Side-chain requirements of a nanobody modelled against a bacterial AraC-like ligand binding domain

The site on the target, a bacterial AraC-like ligand binding domain-containing protein, posed a problem of mixed chemistry. Its helices and strands presented nonpolar side chains beside charged and hydroxyl-bearing ones, so a binder covering the former also had to accommodate groups that are costly to remove from water.

Target sequence: MNKIDFKTFEREALASGHDEALERRWEPNSQQGTHSHPFDAEAVVVQGEMWLTCKGTTRHLLPGDTFTLERGELHEERYGPVGATYWVARRNAVKREQGASTPDEKSVL

Starting nanobody (VHH) sequence: EVQLVESGGGLVKPGGSLRLSCAASGFDDDDSIMAWFRQAPGKEREFVSAIRPKKLTFYADSVKGRFTISRDNAKNSLYLQMNSLRAEDTAVYYCAAKPRSKGFPWFEALYKYWGQGTLVTVSS

In silico complex, binder last:
Amino acid sequence: MNKIDFKTFEREALASGHDEALERRWEPNSQQGTHSHPFDAEAVVVQGEMWLTCKGTTRHLLPGDTFTLERGELHEERYGPVGATYWVARRNAVKREQGASTPDEKSVL
Amino acid sequence: EVQLVESGGGLVKPGGSLRLSCAASGFDDDDSIMAWFRQAPGKEREFVSAIRPKKLTFYADSVKGRFTISRDNAKNSLYLQMNSLRAEDTAVYYCAAKPRSKGFPWFEALYKYWGQGTLVTVSS
Repeated sequence: MNKIDFKTFEREALASGHDEALERRWEPNSQQGTHSHPFDAEAVVVQGEMWLTCKGTTRHLLPGDTFTLERGELHEERYGPVGATYWVARRNAVKREQGASTPDEKSVL
Repeated sequence: EVQLVESGGGLVKPGGSLRLSCAASGFDDDDSIMAWFRQAPGKEREFVSAIRPKKLTFYADSVKGRFTISRDNAKNSLYLQMNSLRAEDTAVYYCAAKPRSKGFPWFEALYKYWGQGTLVTVSS
């Protein structure tokens, strides 16, 4: 498998039509209660571990694992004893308005 | 052992066409994504196109409308029809596959299996 860094992830995400890419770092044992976002998100875990609960199903995510959240999809997160880092590509609801997107403008994962 | 073997590269004039093929062997995941990536001299490798087993396709903006990806799942073969070729399409083209489709057709780091590449040169 090729080595990859965040800059390469960002370049590829933007070239594929995403509006932005972010590196998100989460503290050990932190939790994010049930919430949703007005944008679509695709993310890959690159360090640590997390648990993502969506529609009553919890997935344990390790480095290399991916997840996708559609706008408005309710989810919650828990992060492991060393925290976690993921890279996330987002599609802006305003920029995607002509497709099947809905226009919500809330915060990131 | 998984192997991907590309063929069909060559020299073509601007405006011309080429058809690339990729034969897969040792790979029996019917929920895979197969893709084409390319690397021009002195540039980073970039996404070209991808296709899921149920024929949902993805294209980089730079090739949309000019390139057509297809796959024959029974033969584990992937194809790329390249039309209206331009000098900037000159690159080594790589066939790639990732088992267990998890999205991210554009992100090369998630592709587990890679071919050795076939050179496409678009020049007068």

All structures and effects described here were predicted, and none was measured. Residues are numbered sequentially along each chain, not by an antibody scheme, and every mutation refers to the binder.

The starting binder, which served as the first lead, engaged mainly through its third complementarity-determining region (CDR3). Its F104, W106 and F107 gathered around target F9, while its framework residue E44 formed a salt bridge with target R11.

1. K102H+E108R replaced a lysine that had a salt bridge to target D65 and a backbone hydrogen bond to target T66, and a glutamate that had a backbone hydrogen bond to the like-charged target E12. The variant was predicted to grip the target more tightly than the start and became the current lead. H102 only grazed the target, whereas R108 kept the backbone bond and added packing and a salt bridge with target E12, despite lying near target R11. Binder L110 also gained contact with target T66. Relief of repulsion between the glutamates was a plausible cause, although neither mutation was tested alone.

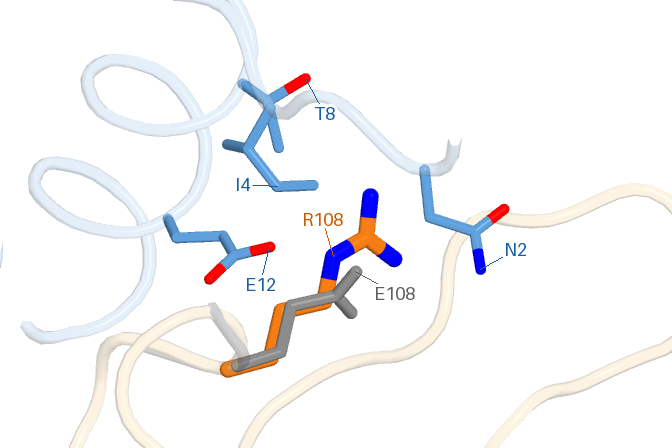
E108R near target I4, T8 and E12, with the old side chain in gray, the new one in orange and target residues in blue. Here and below, any dashes link polar atoms that lie close in one sampled model; the description keeps to bonds found in a majority of the models.

2. R108N removed the arginine that paired with target E12 and lay close to target R11. Computed binding was essentially unaltered, and the lead was retained. Asparagine kept the packing and backbone bond to target E12 and replaced the salt bridge with a hydrogen bond. A positive charge therefore seemed dispensable here when a neutral polar group took its place.

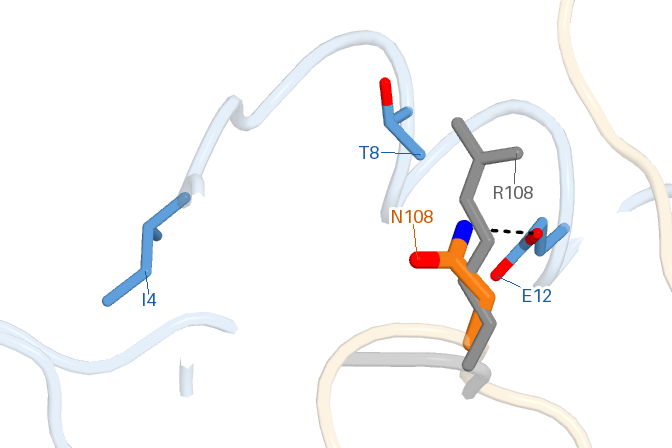
R108N beside target I4, T8 and E12.

3. R108Y+L110H changed both the partner of target E12 and the leucine resting on target T66. In the model, this variant looked like a far worse binder than the current lead. No reliable binding arrangement emerged, so new contacts could not be assigned. A bulky ring at 108 or a more polar residue at 110 could have been responsible.

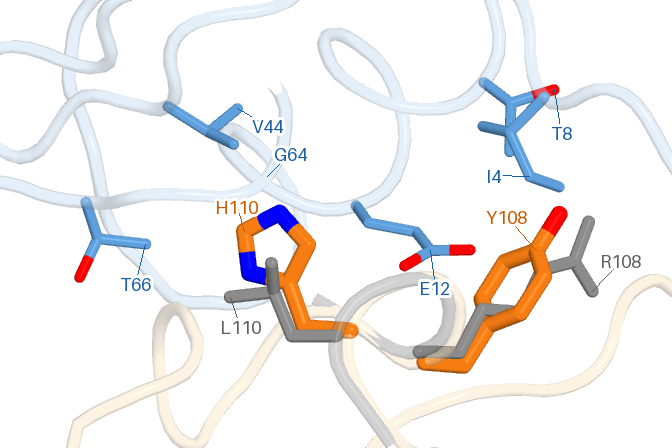
R108Y+L110H laid onto the earlier design's pose, with target I4, E12, V44 and T66.

4. R108L+L110I placed aliphatic residues at the same positions, which faced target E12 and T66 in the lead. The pair was a large predicted setback for binding, and again the binder could not be placed with confidence. Leucine offered no side-chain partner for a carboxylate, and isoleucine moved a branch nearer the backbone, but their contributions could not be separated.

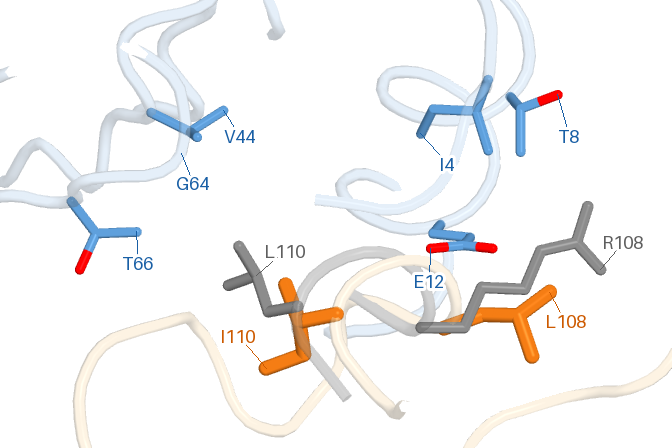
R108L+L110I with target I4, T8, E12, V44, G64 and T66.

5. F104L replaced the ring that lay against target F9, E42, A43, V44 and T66. Its computed effect was to strengthen binding, and it was carried forward with H102 and R108. Leucine touched the same target residues, while binder L110 lost its contact with target T66. The contacts thus did not explain the gain, though a smaller, nonplanar side chain may have fitted this surface more comfortably.

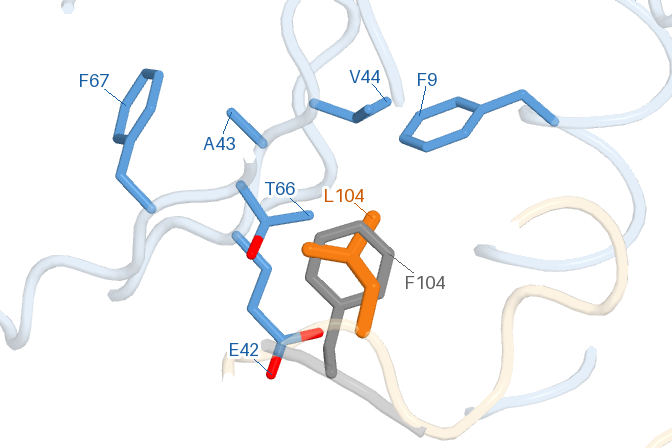
F104L among target F9, E42, A43, V44 and T66.

6. W106T+F107M removed two aromatic residues. The tryptophan had contacted target F9, E12, A13, S16, H18 and A89 and hydrogen-bonded to target E42, and the phenylalanine had touched target I4, F9, E12, V44 and W87. The binder was expected to hold the target more loosely than the current lead did. It adopted a different pose, with T106 scarcely reaching target S16 and M107 covering part of the former tryptophan site. Methionine apparently could not compensate for the loss of both rings and the hydrogen bond.

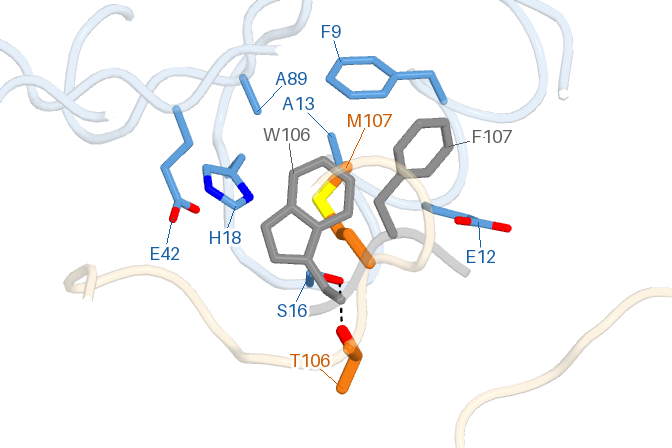
W106T+F107M with target F9, E12, A13, S16, H18 and E42.

7. L104F+R108L restored phenylalanine at the position facing target F9 and V44 and removed the salt bridge to target E12. The calculation gave weaker binding. In a shifted pose, F104 retained the usual partners, but L108 lay against target I4 instead of E12, and binder R100 lost its salt bridge to target D65. Reversing the favorable F104L mutation probably contributed, and the lost polar contacts may have added to the cost.

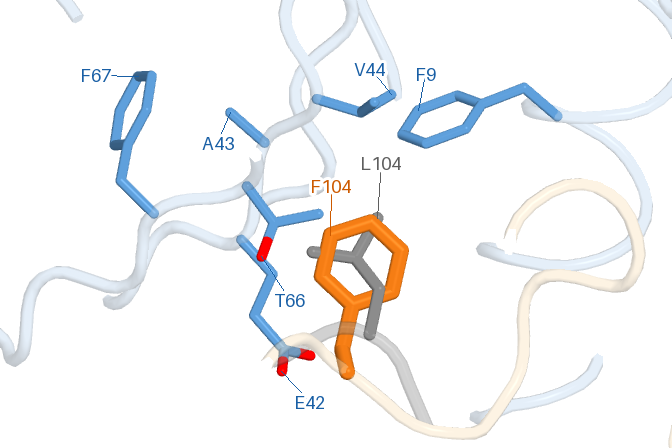
L104F among target F9, E42, A43, V44 and T66.

8. G103D+A109G altered a glycine that skimmed target T66 and T68 and an alanine that rested on target I4. The modelled variant looked neither better nor worse than the current lead and was not kept. D103 contacted both threonines and hydrogen-bonded to target T66, while G109 made only marginal contact. The salt bridge between binder R100 and target D65 disappeared, so gains and losses may have cancelled.

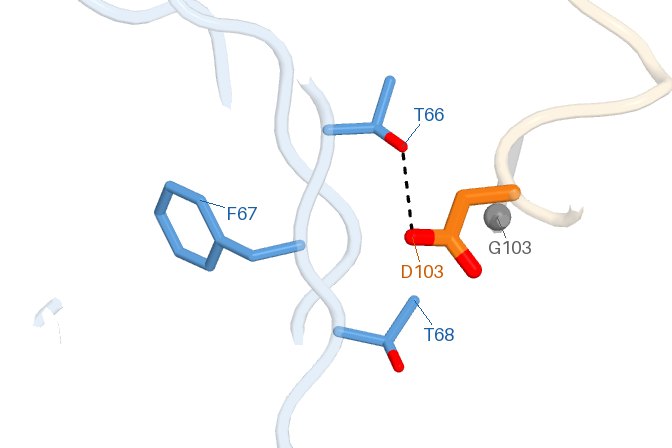
G103D beside target T66, F67 and T68.

9. L104R+F107V changed two residues that shared target F9 and V44, with the phenylalanine also reaching target I4, E12 and W87. Introduced together, they were a severe setback for predicted binding, and no dependable model of the complex resulted. Burying a charge at 104 and shrinking the side chain at 107 were both plausible liabilities on this largely nonpolar patch.

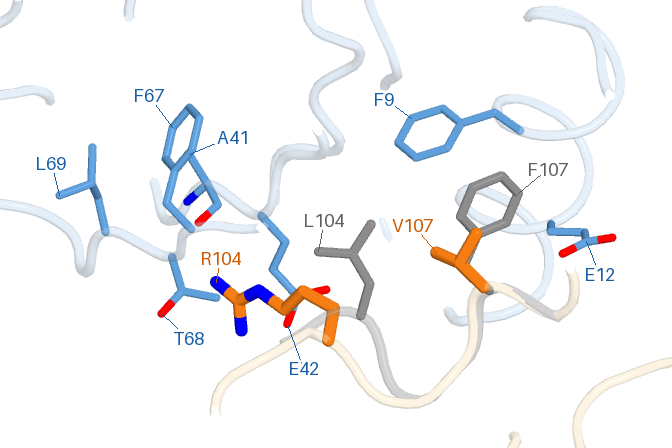
L104R+F107V superimposed on the earlier design's pose, with target F9, E12, E42 and F67.

10. R100K+G103Q replaced the arginine paired with target D65 and the glycine near target T66 and T68. The combination left computed binding about as it was, and the lead stood. K100 had no persistent partner, whereas Q103 hydrogen-bonded to both threonines and lay against them and target F67. Either the new contacts offset the lost salt bridge, or neither contributed much.

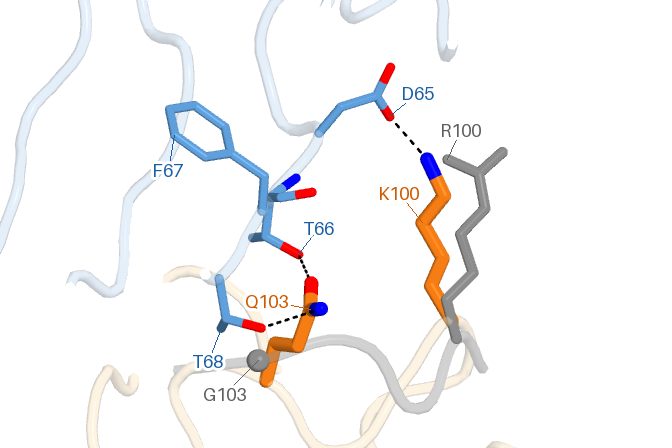
R100K+G103Q with target D65, T66, F67 and T68.

11. L104Y exchanged the leucine seated against target F9, E42, A43, V44 and T66 for tyrosine. With this single mutation, the binder was predicted to grip far more loosely than the current lead, and its placement became uncertain. Because phenylalanine had been accommodated here, the ring alone was an unlikely explanation. The added hydroxyl probably lacked either room or a hydrogen-bonding partner.

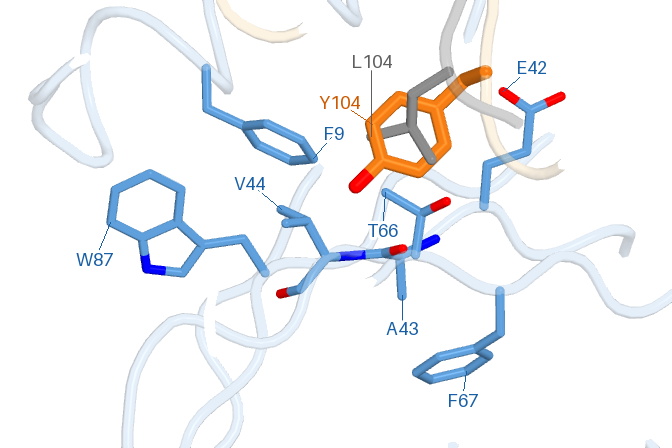
L104Y among target F9, E42, V44, T66 and W87.

12. H102F+G103I put hydrophobic side chains at two lightly engaged positions, the histidine lying near target R59 and T66 and the glycine near target T66 and T68. Binding was computed to be weaker. F102 remained barely in contact, and although I103 met target F67 and T68, binder R100 lost target D65 and binder F107 lost target E12. Those same losses had been tolerated in variant 8, so the contacts gave no clear explanation.

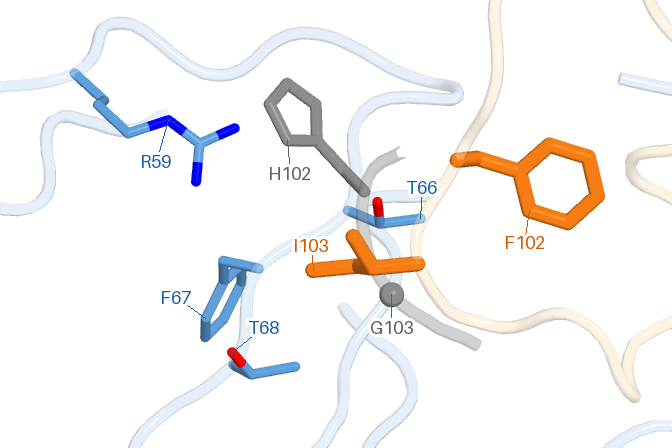
H102F+G103I beside target R59, T66, F67 and T68.

13. L104F+W106I changed the leucine on target F9 and V44 and the tryptophan that spanned target F9 to H18 and bonded to target E42. The variant looked like a much poorer binder in the prediction, with no trustworthy bound pose. Since earlier leads had carried F104, loss of the broad indole ring and its hydrogen bond was the likelier main cause, although W106I was not tested alone.

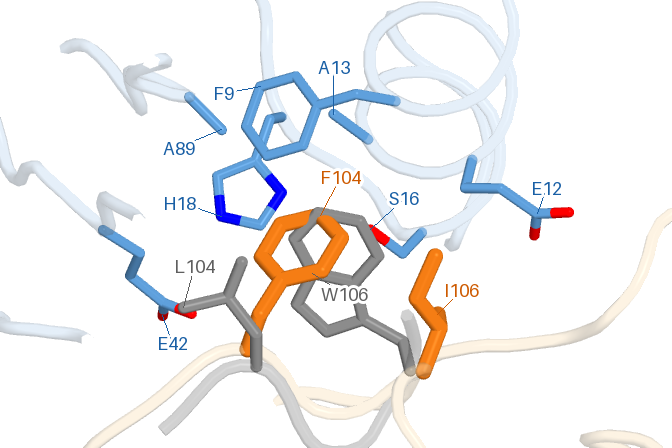
L104F+W106I with target F9, A13, S16, H18, E42 and A89.

14. L110V shortened a leucine that, in the current lead, touched target M1. This conservative mutation was a major setback for predicted binding, and no credible complex was obtained. So modest a contact did not account for the size of the effect. Valine, branched at the β-carbon like the isoleucine in variant 4, may have disturbed the conformation of CDR3.

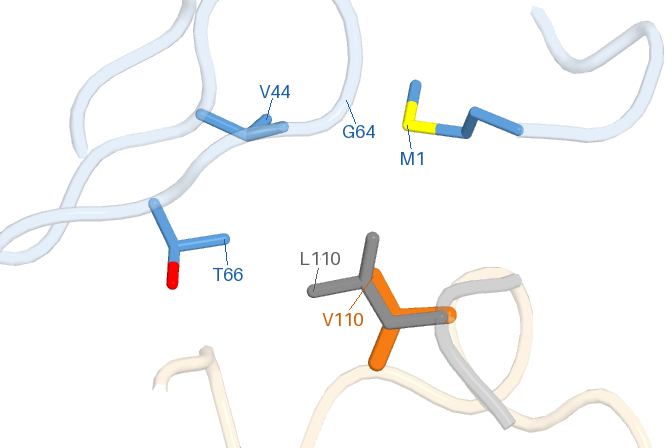
L110V near target M1, V44, G64 and T66.

15. R108Q+A109G replaced the arginine lying by target R11 and E12 and the alanine on target I4. The pair strengthened modelled binding and joined H102 and L104 in the current lead. Q108 kept the backbone bond to target E12, added another hydrogen bond to it, and fitted against target I4, T8 and E12, while G109 only brushed target M1 and I4. Binder framework residues R45 and D61 gained backbone hydrogen bonds to target R11 and A15, respectively. Glutamine plausibly satisfied the glutamate without repelling the neighboring arginine, but a contribution from glycine could not be excluded.

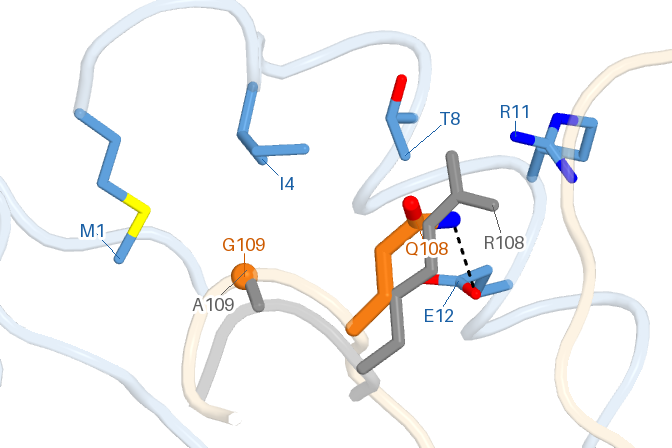
R108Q+A109G with target M1, I4, T8, R11 and E12.

16. G103Q, this time alone, added a side chain where glycine had hardly reached target T66 and T68. The binder was expected to grip about as tightly as the current lead, and the mutation was not adopted. Q103 again hydrogen-bonded to both threonines and contacted target F67. These bonds may merely have replaced equivalent ones to water, which would also fit the neutral outcomes of variants 8 and 10.

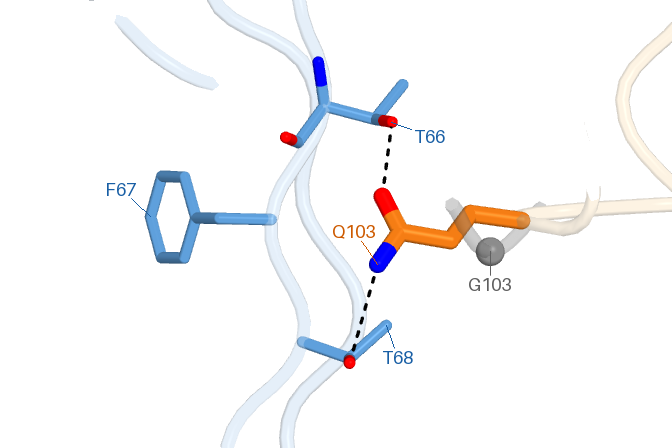
G103Q beside target T66, F67 and T68.

17. H102Q+Q108N changed a histidine in slight contact with target T66 and shortened the glutamine that engaged target I4, T8 and E12. The computed result was weaker binding. Q102 remained peripheral, and N108 preserved the hydrogen bonds to target E12 but no longer reached target I4 or T8. Binder F107 also lost target V44. Reduced packing by the shorter amide was a reasonable explanation, though the mutation at 102 may have shared in the effect.

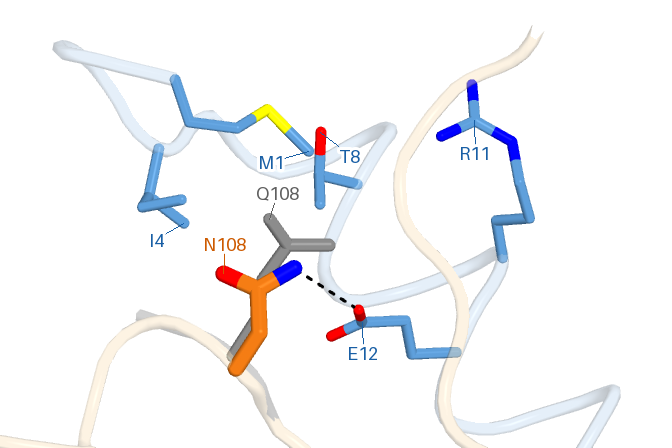
Q108N with target M1, I4, T8, R11 and E12.

18. F107L+Q108G reduced the residue touching target I4, F9, V44 and W87 and deleted the side chain lying on target I4, T8 and E12. As modelled, the variant looked like a worse binder than the current lead. L107 reached only target I4 and F9, and G108 retained only the backbone bond to target E12. Binder D61 traded its bond to target A15 for a salt bridge with target R91, near the like-charged binder K64. Thinner packing at one or both mutated positions probably caused the decline.

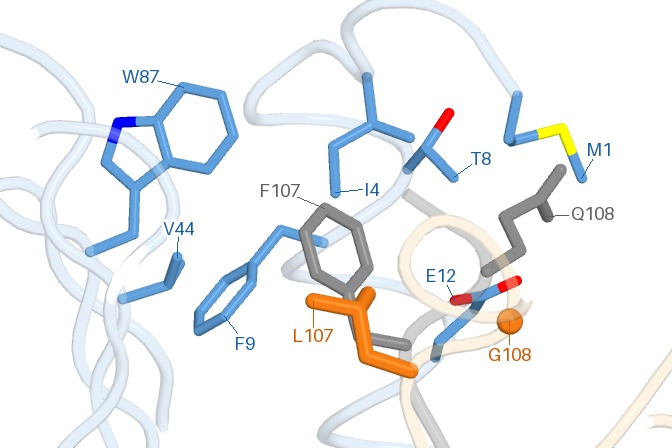
F107L+Q108G among target I4, T8, F9, E12, V44 and W87.

19. F107R substituted a charged side chain for the ring set against target I4, F9, V44 and W87. It was a large setback for predicted binding. The pose shifted, and R107 formed a salt bridge with target E12 but kept only target I4 among the former partners. Binder W106 lost its hydrogen bond to target E42, which paired with binder R52 instead. The new ion pairs apparently could not replace the nonpolar packing of the ring.

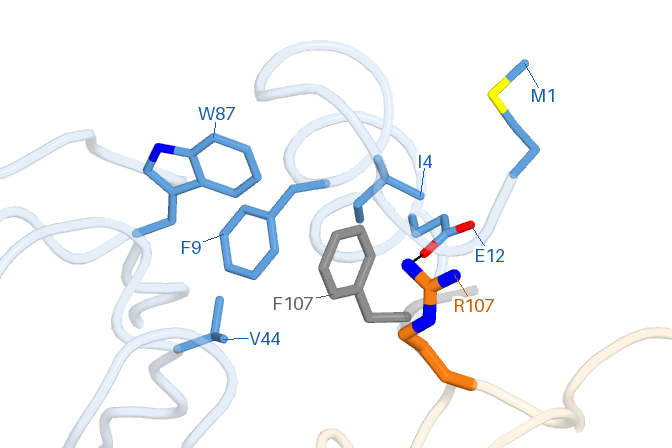
F107R with target I4, F9, E12, V44 and W87.

The best design overall was variant 15, which differed from the start by K102H+F104L+E108Q+A109G. It was predicted to bind far better than the starting nanobody, and its interface was modelled with moderate confidence.

Final sequence: EVQLVESGGGLVKPGGSLRLSCAASGFDDDDSIMAWFRQAPGKEREFVSAIRPKKLTFYADSVKGRFTISRDNAKNSLYLQMNSLRAEDTAVYYCAAKPRSHGLPWFQGLYKYWGQGTLVTVSS

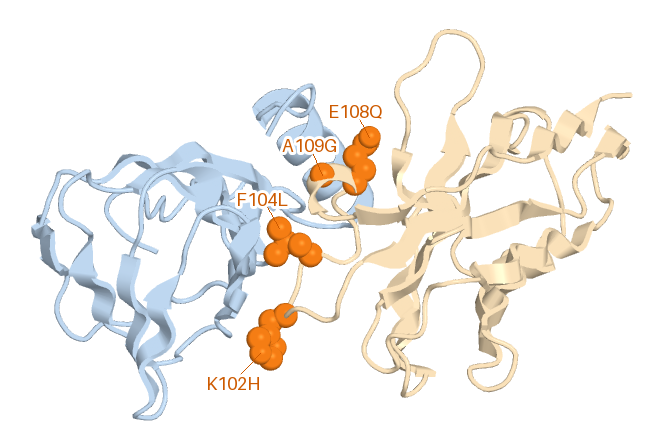
The whole final complex, with the target in pale blue, the binder in pale orange and the side chains that differ from the start as orange spheres.

Taken together, the predictions favored a hydrophobic CDR3 cluster around target F9. At binder position 104, leucine was preferred to phenylalanine and strongly preferred to tyrosine. Tryptophan at 106 supplied broad packing and a hydrogen bond to target E42, and phenylalanine at 107 reached across target I4, V44 and W87. Beside this cluster, position 108 was best served by a neutral polar side chain long enough to bond to target E12 while touching target I4 and T8, namely glutamine, accompanied by glycine at 109. Leucine was favored at 110, and framework residues E44, R45 and D61 added contacts with target R11 and A15.

The predictions most clearly disfavored tyrosine at binder position 104, arginine at 107 and valine at 110, each tested alone. Evidence from paired mutations also argued against smaller residues at 106 and 107, leucine or tyrosine at 108, and hydrophobic additions at 102 and 103. Extra hydrogen bonds from position 103 brought no computed benefit, so the models favored preserving the fit of the nonpolar cluster over adding polar contacts at that edge of the site.